# Designing a minibinder for peptidoglycan-associated lipoprotein

The target, peptidoglycan-associated lipoprotein: MRLKLIGTLAVAALLAGCANDHANTGAATGTGAAVQPSGPVPGSEADLVANVGDRVFFDLNQSGLTSDAKATLDKQADWLAKYPQVTVQIAGNCDDRGTEEYNLALGQRRANAAHDYLTAKGAAGSRMTTISYGKDRPTATGDGEDVWSQNRNAVTSVQ

The starting binder: GPDDEDEELLSEDEMRELMADMMKQMEDFLSKPSTPEQREFFFRQFELFMKFMARQEEMRRRQ

The two are predicted to dock like this:
């Protein structure tokens, strides 16, 4: 339920622009959807997505971290240290091949790999939960490696 | 995975970790009130985990 509430609040925040009695923003009345602060709010999920990277990717049937995944998780660890009140969920996901039960377990192992790496880099375990969605929450739909590679991931989101 | 027949046996440590994860998730779920939708999701996840465990046990017996 926390994920759904966070998504709703993010949309509302985007509508809270400011009024300006000059140029193109003069019609805004504190709800100016066309006016955003420069860059995402520090410590927000938007900040994580834009400035850090919210997801890491895996090879087929693997839950071991690649060097690119570790580089992203290093940045996530630094980000978590910078914003100590943030708590996150790490969701493991799979492409759509294989059984539901196999992919549930693989997704959990992917989430655990990212979690354990962040813990080893100093993020407190109490700030992070894990979950697996198996193959149920694809980033992309279709066939082929260009789709499947996008769906083999672990995604960090702010709670 | 590519398919079920190519699934490898997990090590004892990997199985222990997954079991610990499921037990913690169950404990967390049971410690709070839940909606019918949350219960349906949790039961489905638990059922799939039990199916996975059963498949691993069957594969181990075939060795």

All structures and outcomes here are computed, not measured, and real binding may differ.

## The helical face

Round 1 swaps binder glutamate 17 to histidine and phenylalanine 52 to arginine. Where does this variant land relative to the starting design, our incumbent?

Prediction: Far below it. No reliable bound arrangement emerges. In the incumbent, Glu17 hydrogen-bonds to target Asn112, and Phe52 rests against target Glu101, Tyr102 and Ala105. A charged side chain probably suits the ring's site poorly, though either swap could contribute.

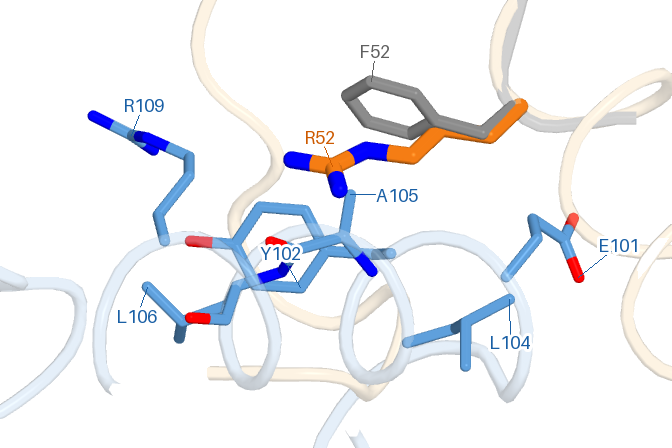
Phenylalanine 52 to arginine, overlaid on the incumbent's pose, with the old side chain gray, the new one orange, and target residues including Glu101, Tyr102 and Ala105 blue. Each close-up shows one of several predicted models, with close polar atoms joined by dashes; some don't hold up in repeat predictions, and the text doesn't count them.

Round 2 swaps binder glycine 1 to asparagine and leucine 48 to valine. Would you expect it to bind less or more avidly than the incumbent?

Prediction: Less avidly. Position 1 has no lasting contact either way. Val48 keeps leucine's contacts with target Glu100 and Glu101 and adds Leu104, but the binder moves. The shorter side chain may fit less well.

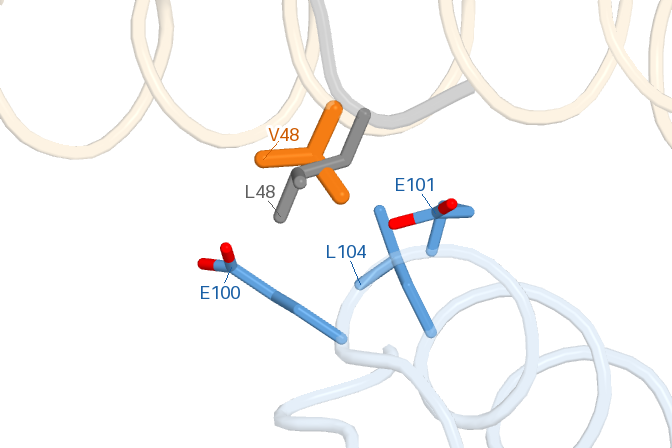
Leucine 48 to valine, beside target Glu100, Glu101 and Leu104.

Round 3 swaps binder glutamate 14 to aspartate and glutamine 25 to isoleucine. Which is the predicted bin: stronger binder, weaker binder, or no change?

Prediction: Essentially no change, so the incumbent stays. Asp14 preserves the salt bridge to target Arg109. Ile25 cannot make glutamine's hydrogen bonds to target Gln108 and the Thr130 backbone, and only grazes them. Binder Met22 gains contact with Gln108, perhaps compensating, while binder Leu18 and Asp21 lose some packing.

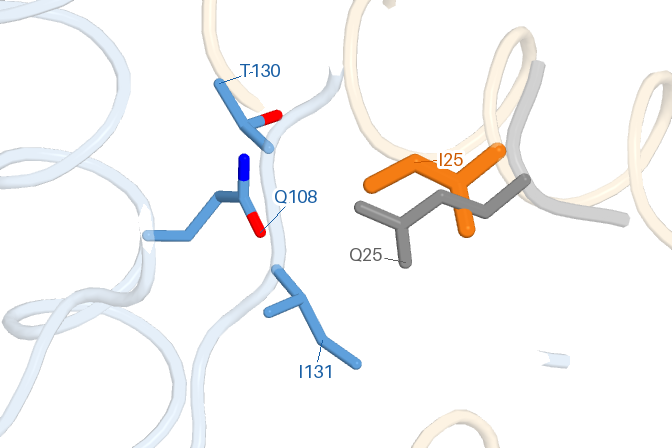
Glutamine 25 to isoleucine, near target Gln108, Thr130 and Ile131.

Round 4 swaps binder aspartate 3 to glutamate, aspartate 21 to valine and lysine 32 to proline. Does this favour or disfavour modelled binding?

Prediction: It does neither appreciably. Val21 still lies against target Gln108 but gives up aspartate's hydrogen bond to Asn112, which appears dispensable. Binder positions 3 and 32 stay out of steady contact.

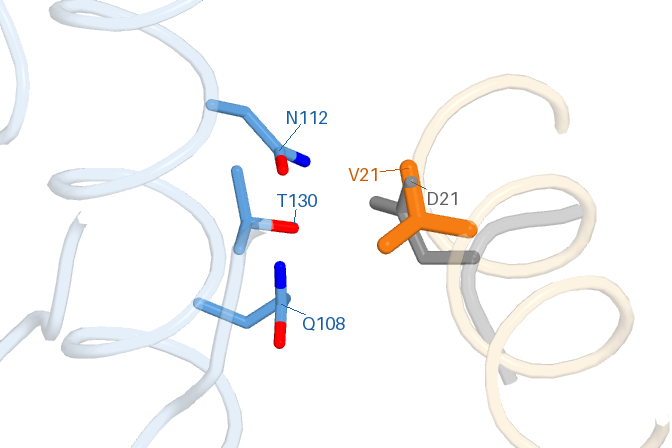
Aspartate 21 to valine, near target Gln108, Asn112 and Thr130.

Round 5 swaps binder glycine 1 to isoleucine and phenylalanine 52 to asparagine. Is it predicted to bind more tightly than the incumbent?

Prediction: No, far less tightly. Asn52 reaches target Glu101 but loses Tyr102 and Ala105, and in the shifted binder Gln25 lets go of target Thr130. Position 1 remains unengaged, so the missing ring is the likelier cause.

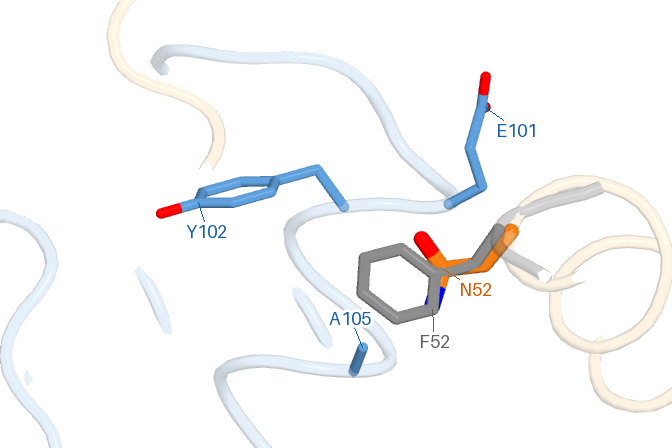
Phenylalanine 52 to asparagine, beside target Glu101, Tyr102 and Ala105.

Round 6 swaps binder leucine 18 to glutamine and arginine 44 to glutamate. Where does it land against the incumbent?

Prediction: Far below it. The binder cannot be placed with confidence. In the incumbent, Leu18 leans on target Gln108 and Arg109, while Arg44 forms salt bridges with target Glu100 and Asp136. Reversing that charge plausibly brings repulsion, and the loss of nonpolar packing may compound it.

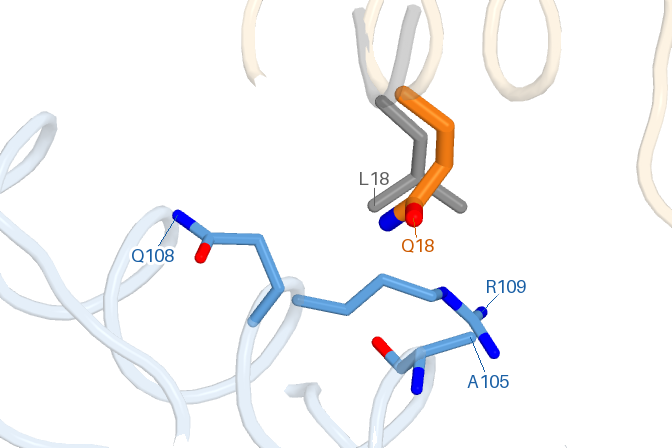
Leucine 18 to glutamine, overlaid on the incumbent's pose, near target Ala105, Gln108 and Arg109.

## The amino terminus and the helices

Round 7 swaps binder glycine 1 to serine, aspartate 4 to glutamate and lysine 32 to proline. Can you tell me whether predicted binding is less or more avid?

Prediction: About equally avid, and the starting design remains the incumbent. None of the old residues holds the target. Ser1 now brushes target Arg97 and Glu4 brushes target Gly98, apparently too lightly to matter.

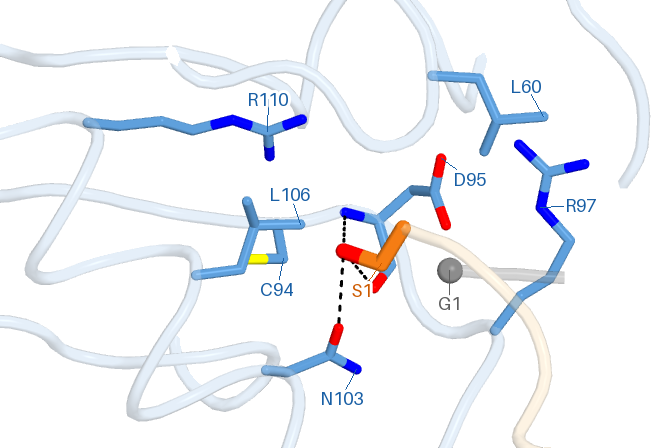
Glycine 1 to serine, near target Leu60, Asp95, Arg97 and Arg110.

Round 8 swaps binder leucine 48 to glycine and phenylalanine 52 to tyrosine. Do you expect a stronger binder, a weaker binder, or no change?

Prediction: A much weaker binder. No dependable pose is found. Glycine removes the side chain that meets target Glu100 and Glu101, while tyrosine adds a hydroxyl to the ring beside target Ala105. A cavity, crowding or both could be responsible.

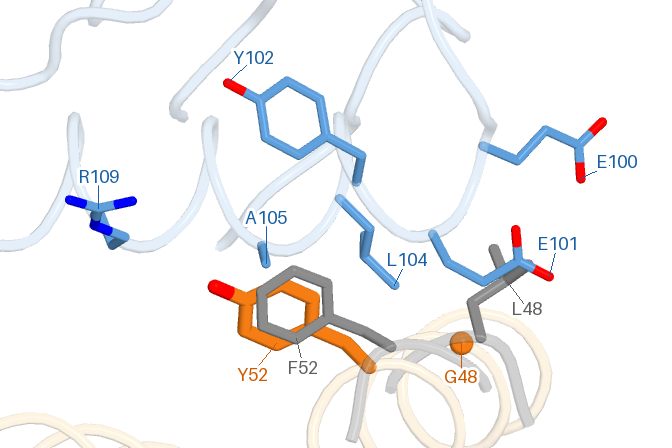
Leucine 48 to glycine and phenylalanine 52 to tyrosine, near target Glu100, Glu101, Tyr102 and Ala105.

Round 9 swaps binder aspartate 3 to glutamate, aspartate 21 to isoleucine and glutamine 25 to arginine. Does the combination favour or disfavour predicted binding?

Prediction: It favours binding, and all three swaps enter the new incumbent. The binder repositions, and previously idle position 3 gains a salt bridge to target Arg110, backbone hydrogen bonds to Asn61 and Tyr102, and packing around Leu60 and Leu106, despite the like charge of nearby Asp95.

Binder Ile21 lies against target Gln108 and Asn112, trading a hydrogen bond for packing. Binder Arg25 keeps the bond to target Gln108 and exchanges the Thr130 bond for contact with Ile131. The same Glu3 brings no gain in round 4, so it seems insufficient alone.

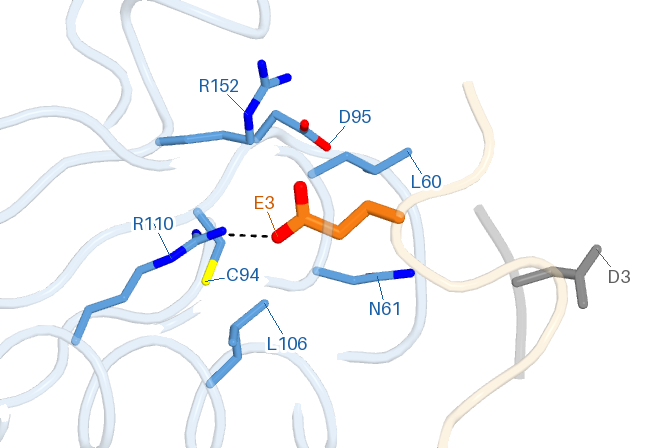
Aspartate 3 to glutamate, with the old binder overlaid on the new pose, near target Leu60, Asn61, Asp95 and Arg110.

Round 10 swaps binder glutamate 3 to aspartate, leucine 48 to phenylalanine and phenylalanine 52 to glutamine. Should we expect tighter binding than the incumbent's?

Prediction: No, far looser. Without a trustworthy pose, the new contacts are unknown. The swaps shorten the partner of target Arg110, add bulk beside Leu104 and remove the ring from Tyr102 and Ala105. Any of these could hurt.

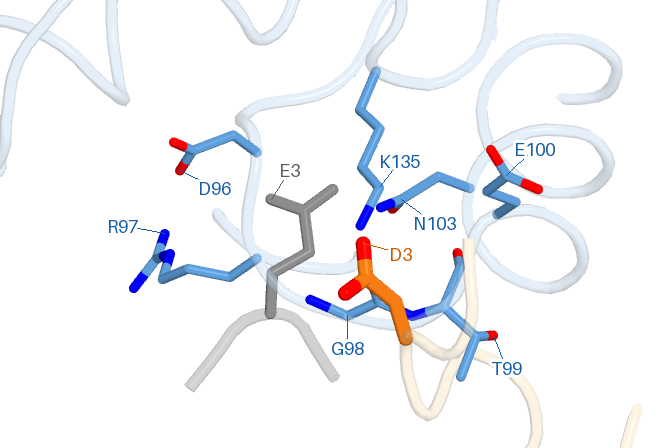
Glutamate 3 to aspartate, overlaid on the incumbent's pose, near target Arg97, Gly98 and Thr99.

Round 11 swaps binder glutamate 3 to methionine, arginine 44 to valine and leucine 48 to tyrosine. Where does it stand relative to the incumbent?

Prediction: Far below it. Met3 and Val44 both disengage, giving up salt bridges to target Arg110 and Glu100 respectively. Tyr48 touches the same target residues as leucine. Lost charge pairing is a plausible cause, though tyrosine's bulk may also count.

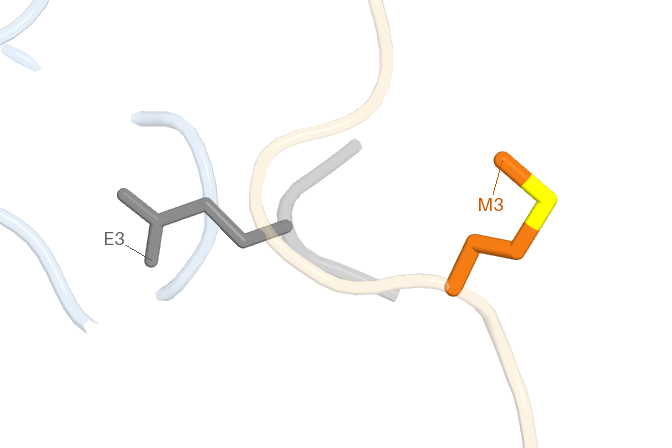
Glutamate 3 to methionine, with the old binder overlaid on the new pose and no target residue close enough to draw.

Round 12 swaps binder glutamate 3 to tryptophan and isoleucine 21 to glutamine. Would you predict that it binds less or more avidly?

Prediction: About equally avidly, so neither swap is kept. Trp3 leaves glutamate's partners for target Gly98 and Thr99, and Gln21 keeps target Asn112 but loses Gln108. The contacts of binder Glu3 therefore look replaceable, which points toward positions 44 and 48 in round 11.

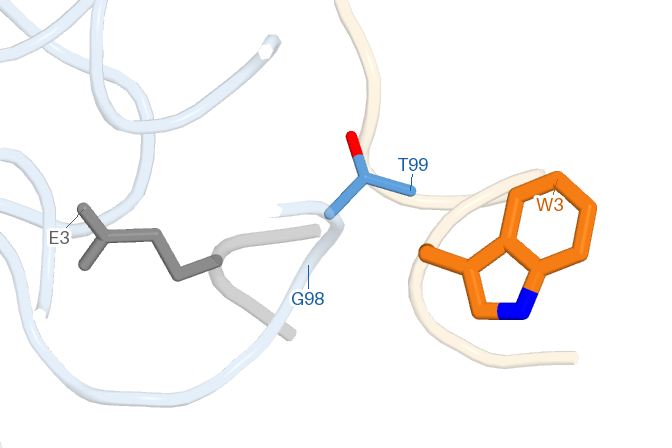
Glutamate 3 to tryptophan, with the old binder overlaid on the new pose, beside target Gly98 and Thr99.

## The third helix and its surroundings

Round 13 swaps binder methionine 22 to phenylalanine and lysine 51 to arginine. How would you sort the predicted result: stronger binder, weaker binder, or no change?

Prediction: Stronger binder, and both swaps join the incumbent. Phe22 keeps methionine's contact with target Gln108 and adds nonpolar Leu104. Where Lys51 simply touches target Glu101, Arg51 forms salt bridges with both Glu100 and Glu101, as its broad charged group allows. Either swap could supply the gain. As the pose adjusts, binder Glu7 and Arg25 gain hydrogen bonds to target Thr99 and Thr130 respectively, while binder Glu3 leaves target Leu60.

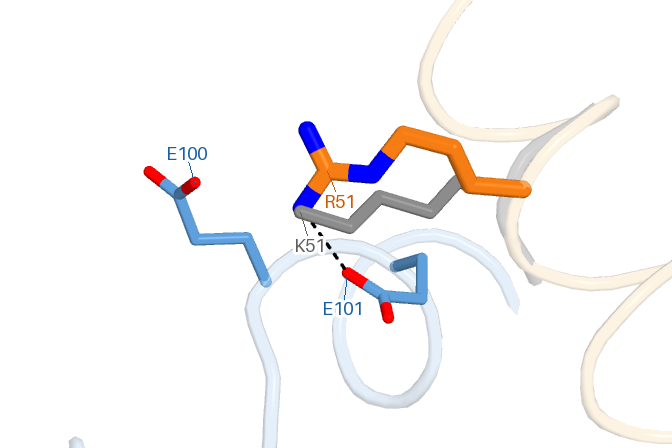
Lysine 51 to arginine, with the old binder overlaid on the new pose, beside target Glu100 and Glu101.

Round 14 swaps binder glutamate 8 to proline, threonine 35 to serine and glutamine 45 to asparagine. Is computed binding favoured or disfavoured?

Prediction: Disfavoured. Pro8, lacking a backbone amide hydrogen, replaces a backbone hydrogen bond to target Tyr102 with packing. Asn45 keeps the bond to the backbone of target Ser132 and adds Leu104, while position 35 stays uninvolved. Binder Asp6 and Glu7 lose their bonds to target Asn61 and Thr99, so a disturbed loop may contribute.

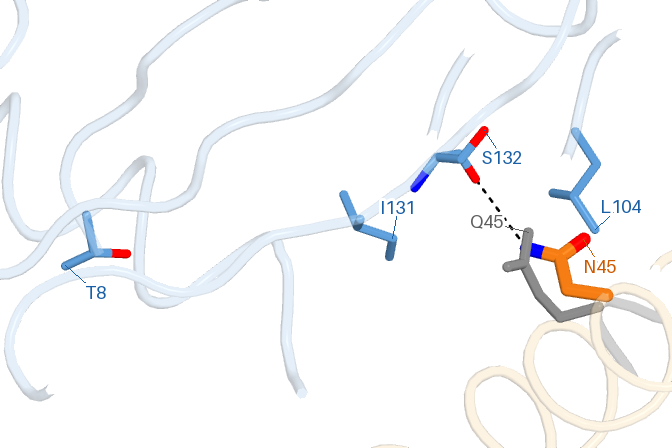
Glutamine 45 to asparagine, near target Leu104, Ile131 and Ser132.

Round 15 swaps just binder glutamate 8 to proline and glutamine 45 to asparagine. Is modelled binding tighter than the incumbent's?

Prediction: No, less tight. The same bonds around the loop disappear, and Asn45 now misses target Ser132 too. A salt bridge from binder Arg55 to target Glu101 does not make up the difference. The decline evidently does not require the swap at position 35.

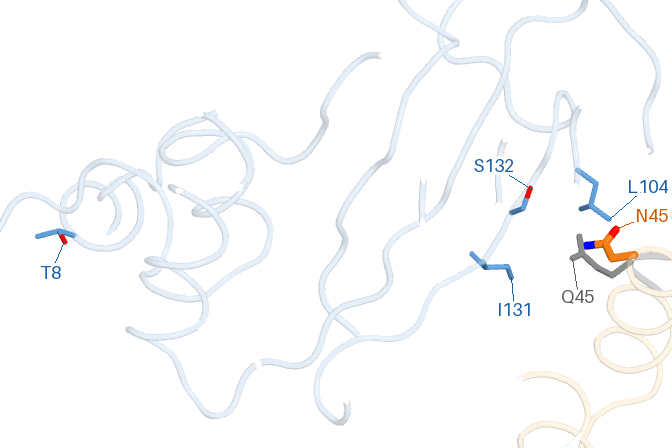
Glutamine 45 to asparagine, with target Thr8, Leu104, Ile131 and Ser132.

Round 16 swaps binder phenylalanine 41 to asparagine, phenylalanine 42 to valine and phenylalanine 43 to glutamate. Where does it land relative to the incumbent?

Prediction: Far below it. Of these rings, only Phe41 steadily touches the target, at Ile131 and Tyr133. Asn41 loses both, and binder Gln45 releases target Ser132. The lost nonpolar packing is a likely cause, though the other rings may support the binder's own fold.

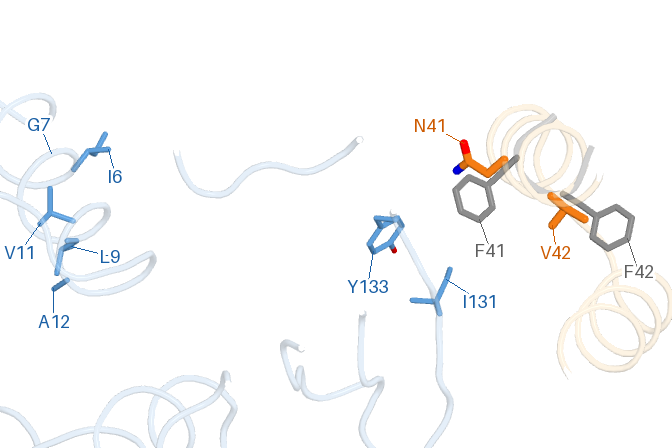
Phenylalanine 41 to asparagine and phenylalanine 42 to valine, with target residues including Ile131 and Tyr133.

Round 17 swaps binder proline 33 to glutamate and glutamine 45 to asparagine. May I ask whether you expect less or more avid binding?

Prediction: Less avid. Position 33 has no lasting contact before or after. Asn45 again trades the bond to target Ser132 for contact with Leu104, and binder Glu7 loses its bond to target Thr99. Every Asn45 variant falls behind, suggesting that glutamine's length matters, although the swap is never tested alone.

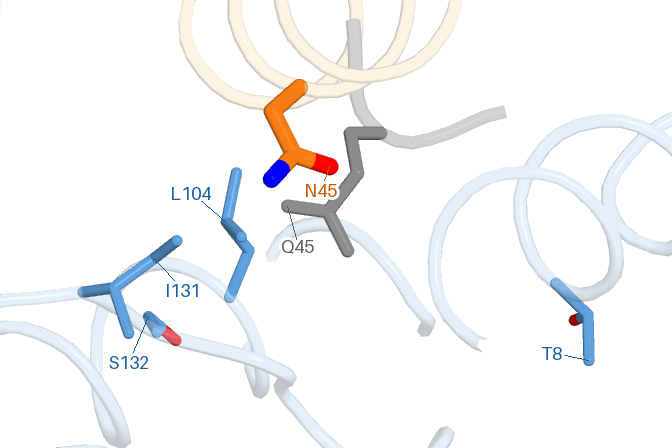
Glutamine 45 to asparagine, beside target Leu104, Ile131 and Ser132.

Round 18 swaps binder phenylalanine 43 to tyrosine and leucine 48 to asparagine. Which bin do you predict: stronger binder, weaker binder, or no change?

Prediction: A much weaker binder. Position 43 stays unengaged, and Asn48 keeps leucine's target neighbours, so those contacts alone do not explain the drop. A polar amide may sit poorly against target Leu104. The binder also shifts, separating its Phe52 from target Tyr102 and breaking hydrogen bonds to target Asn61 and Thr99.

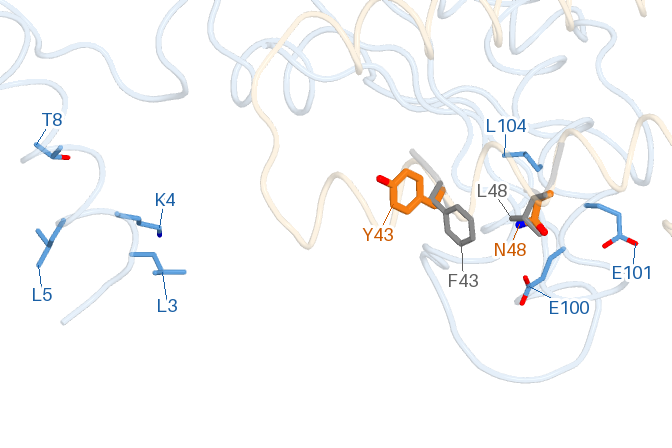
Leucine 48 to asparagine and phenylalanine 43 to tyrosine, with target residues including Glu100, Glu101 and Leu104.

## The whole interface

The best design overall comes from round 13 and carries Glu3, Ile21, Phe22, Arg25 and Arg51. It ranks above the start, and its interface is confidently predicted.

Its sequence: GPEDEDEELLSEDEMRELMAIFMKRMEDFLSKPSTPEQREFFFRQFELFMRFMARQEEMRRRQ

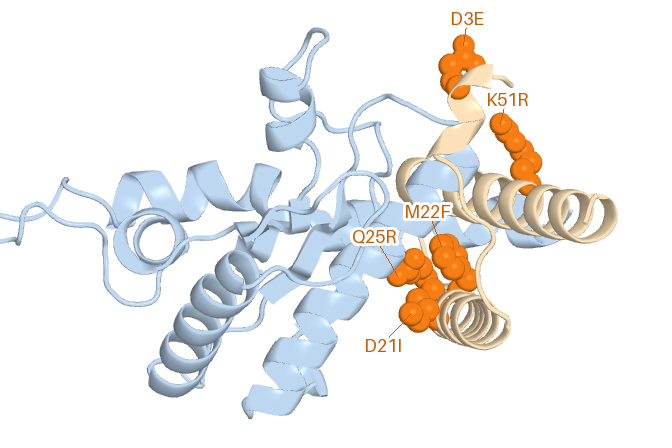
The final complex, with the target pale blue, the binder pale orange, and side chains that differ from the start as orange spheres.

What does this target want? The predictions favour nonpolar anchors on the binder's third helix: Phe41 against target Ile131 and Tyr133, Leu48 against target Glu100, Glu101 and Leu104, and Phe52 against target Tyr102 and Ala105. Around them, they favour arginines at binder positions 44 and 51 facing the target's two glutamates, and Gln45 reaching the backbone of target Ser132.

On the second helix, the preferred design gathers Leu18, Ile21, Phe22 and a hydrogen-bonding Arg25 around target Gln108, and offers an acid at position 14 to target Arg109. Binder residues 6 to 8 add hydrogen bonds, whereas Glu3 ends with no steady contact.

Since the swaps always come in groups, single-position lessons remain inferences. Within that limit, the predictions argue against replacing binder Phe41, Leu48 or Phe52, removing the positive charge at 44, shortening Gln45, or placing proline at 8.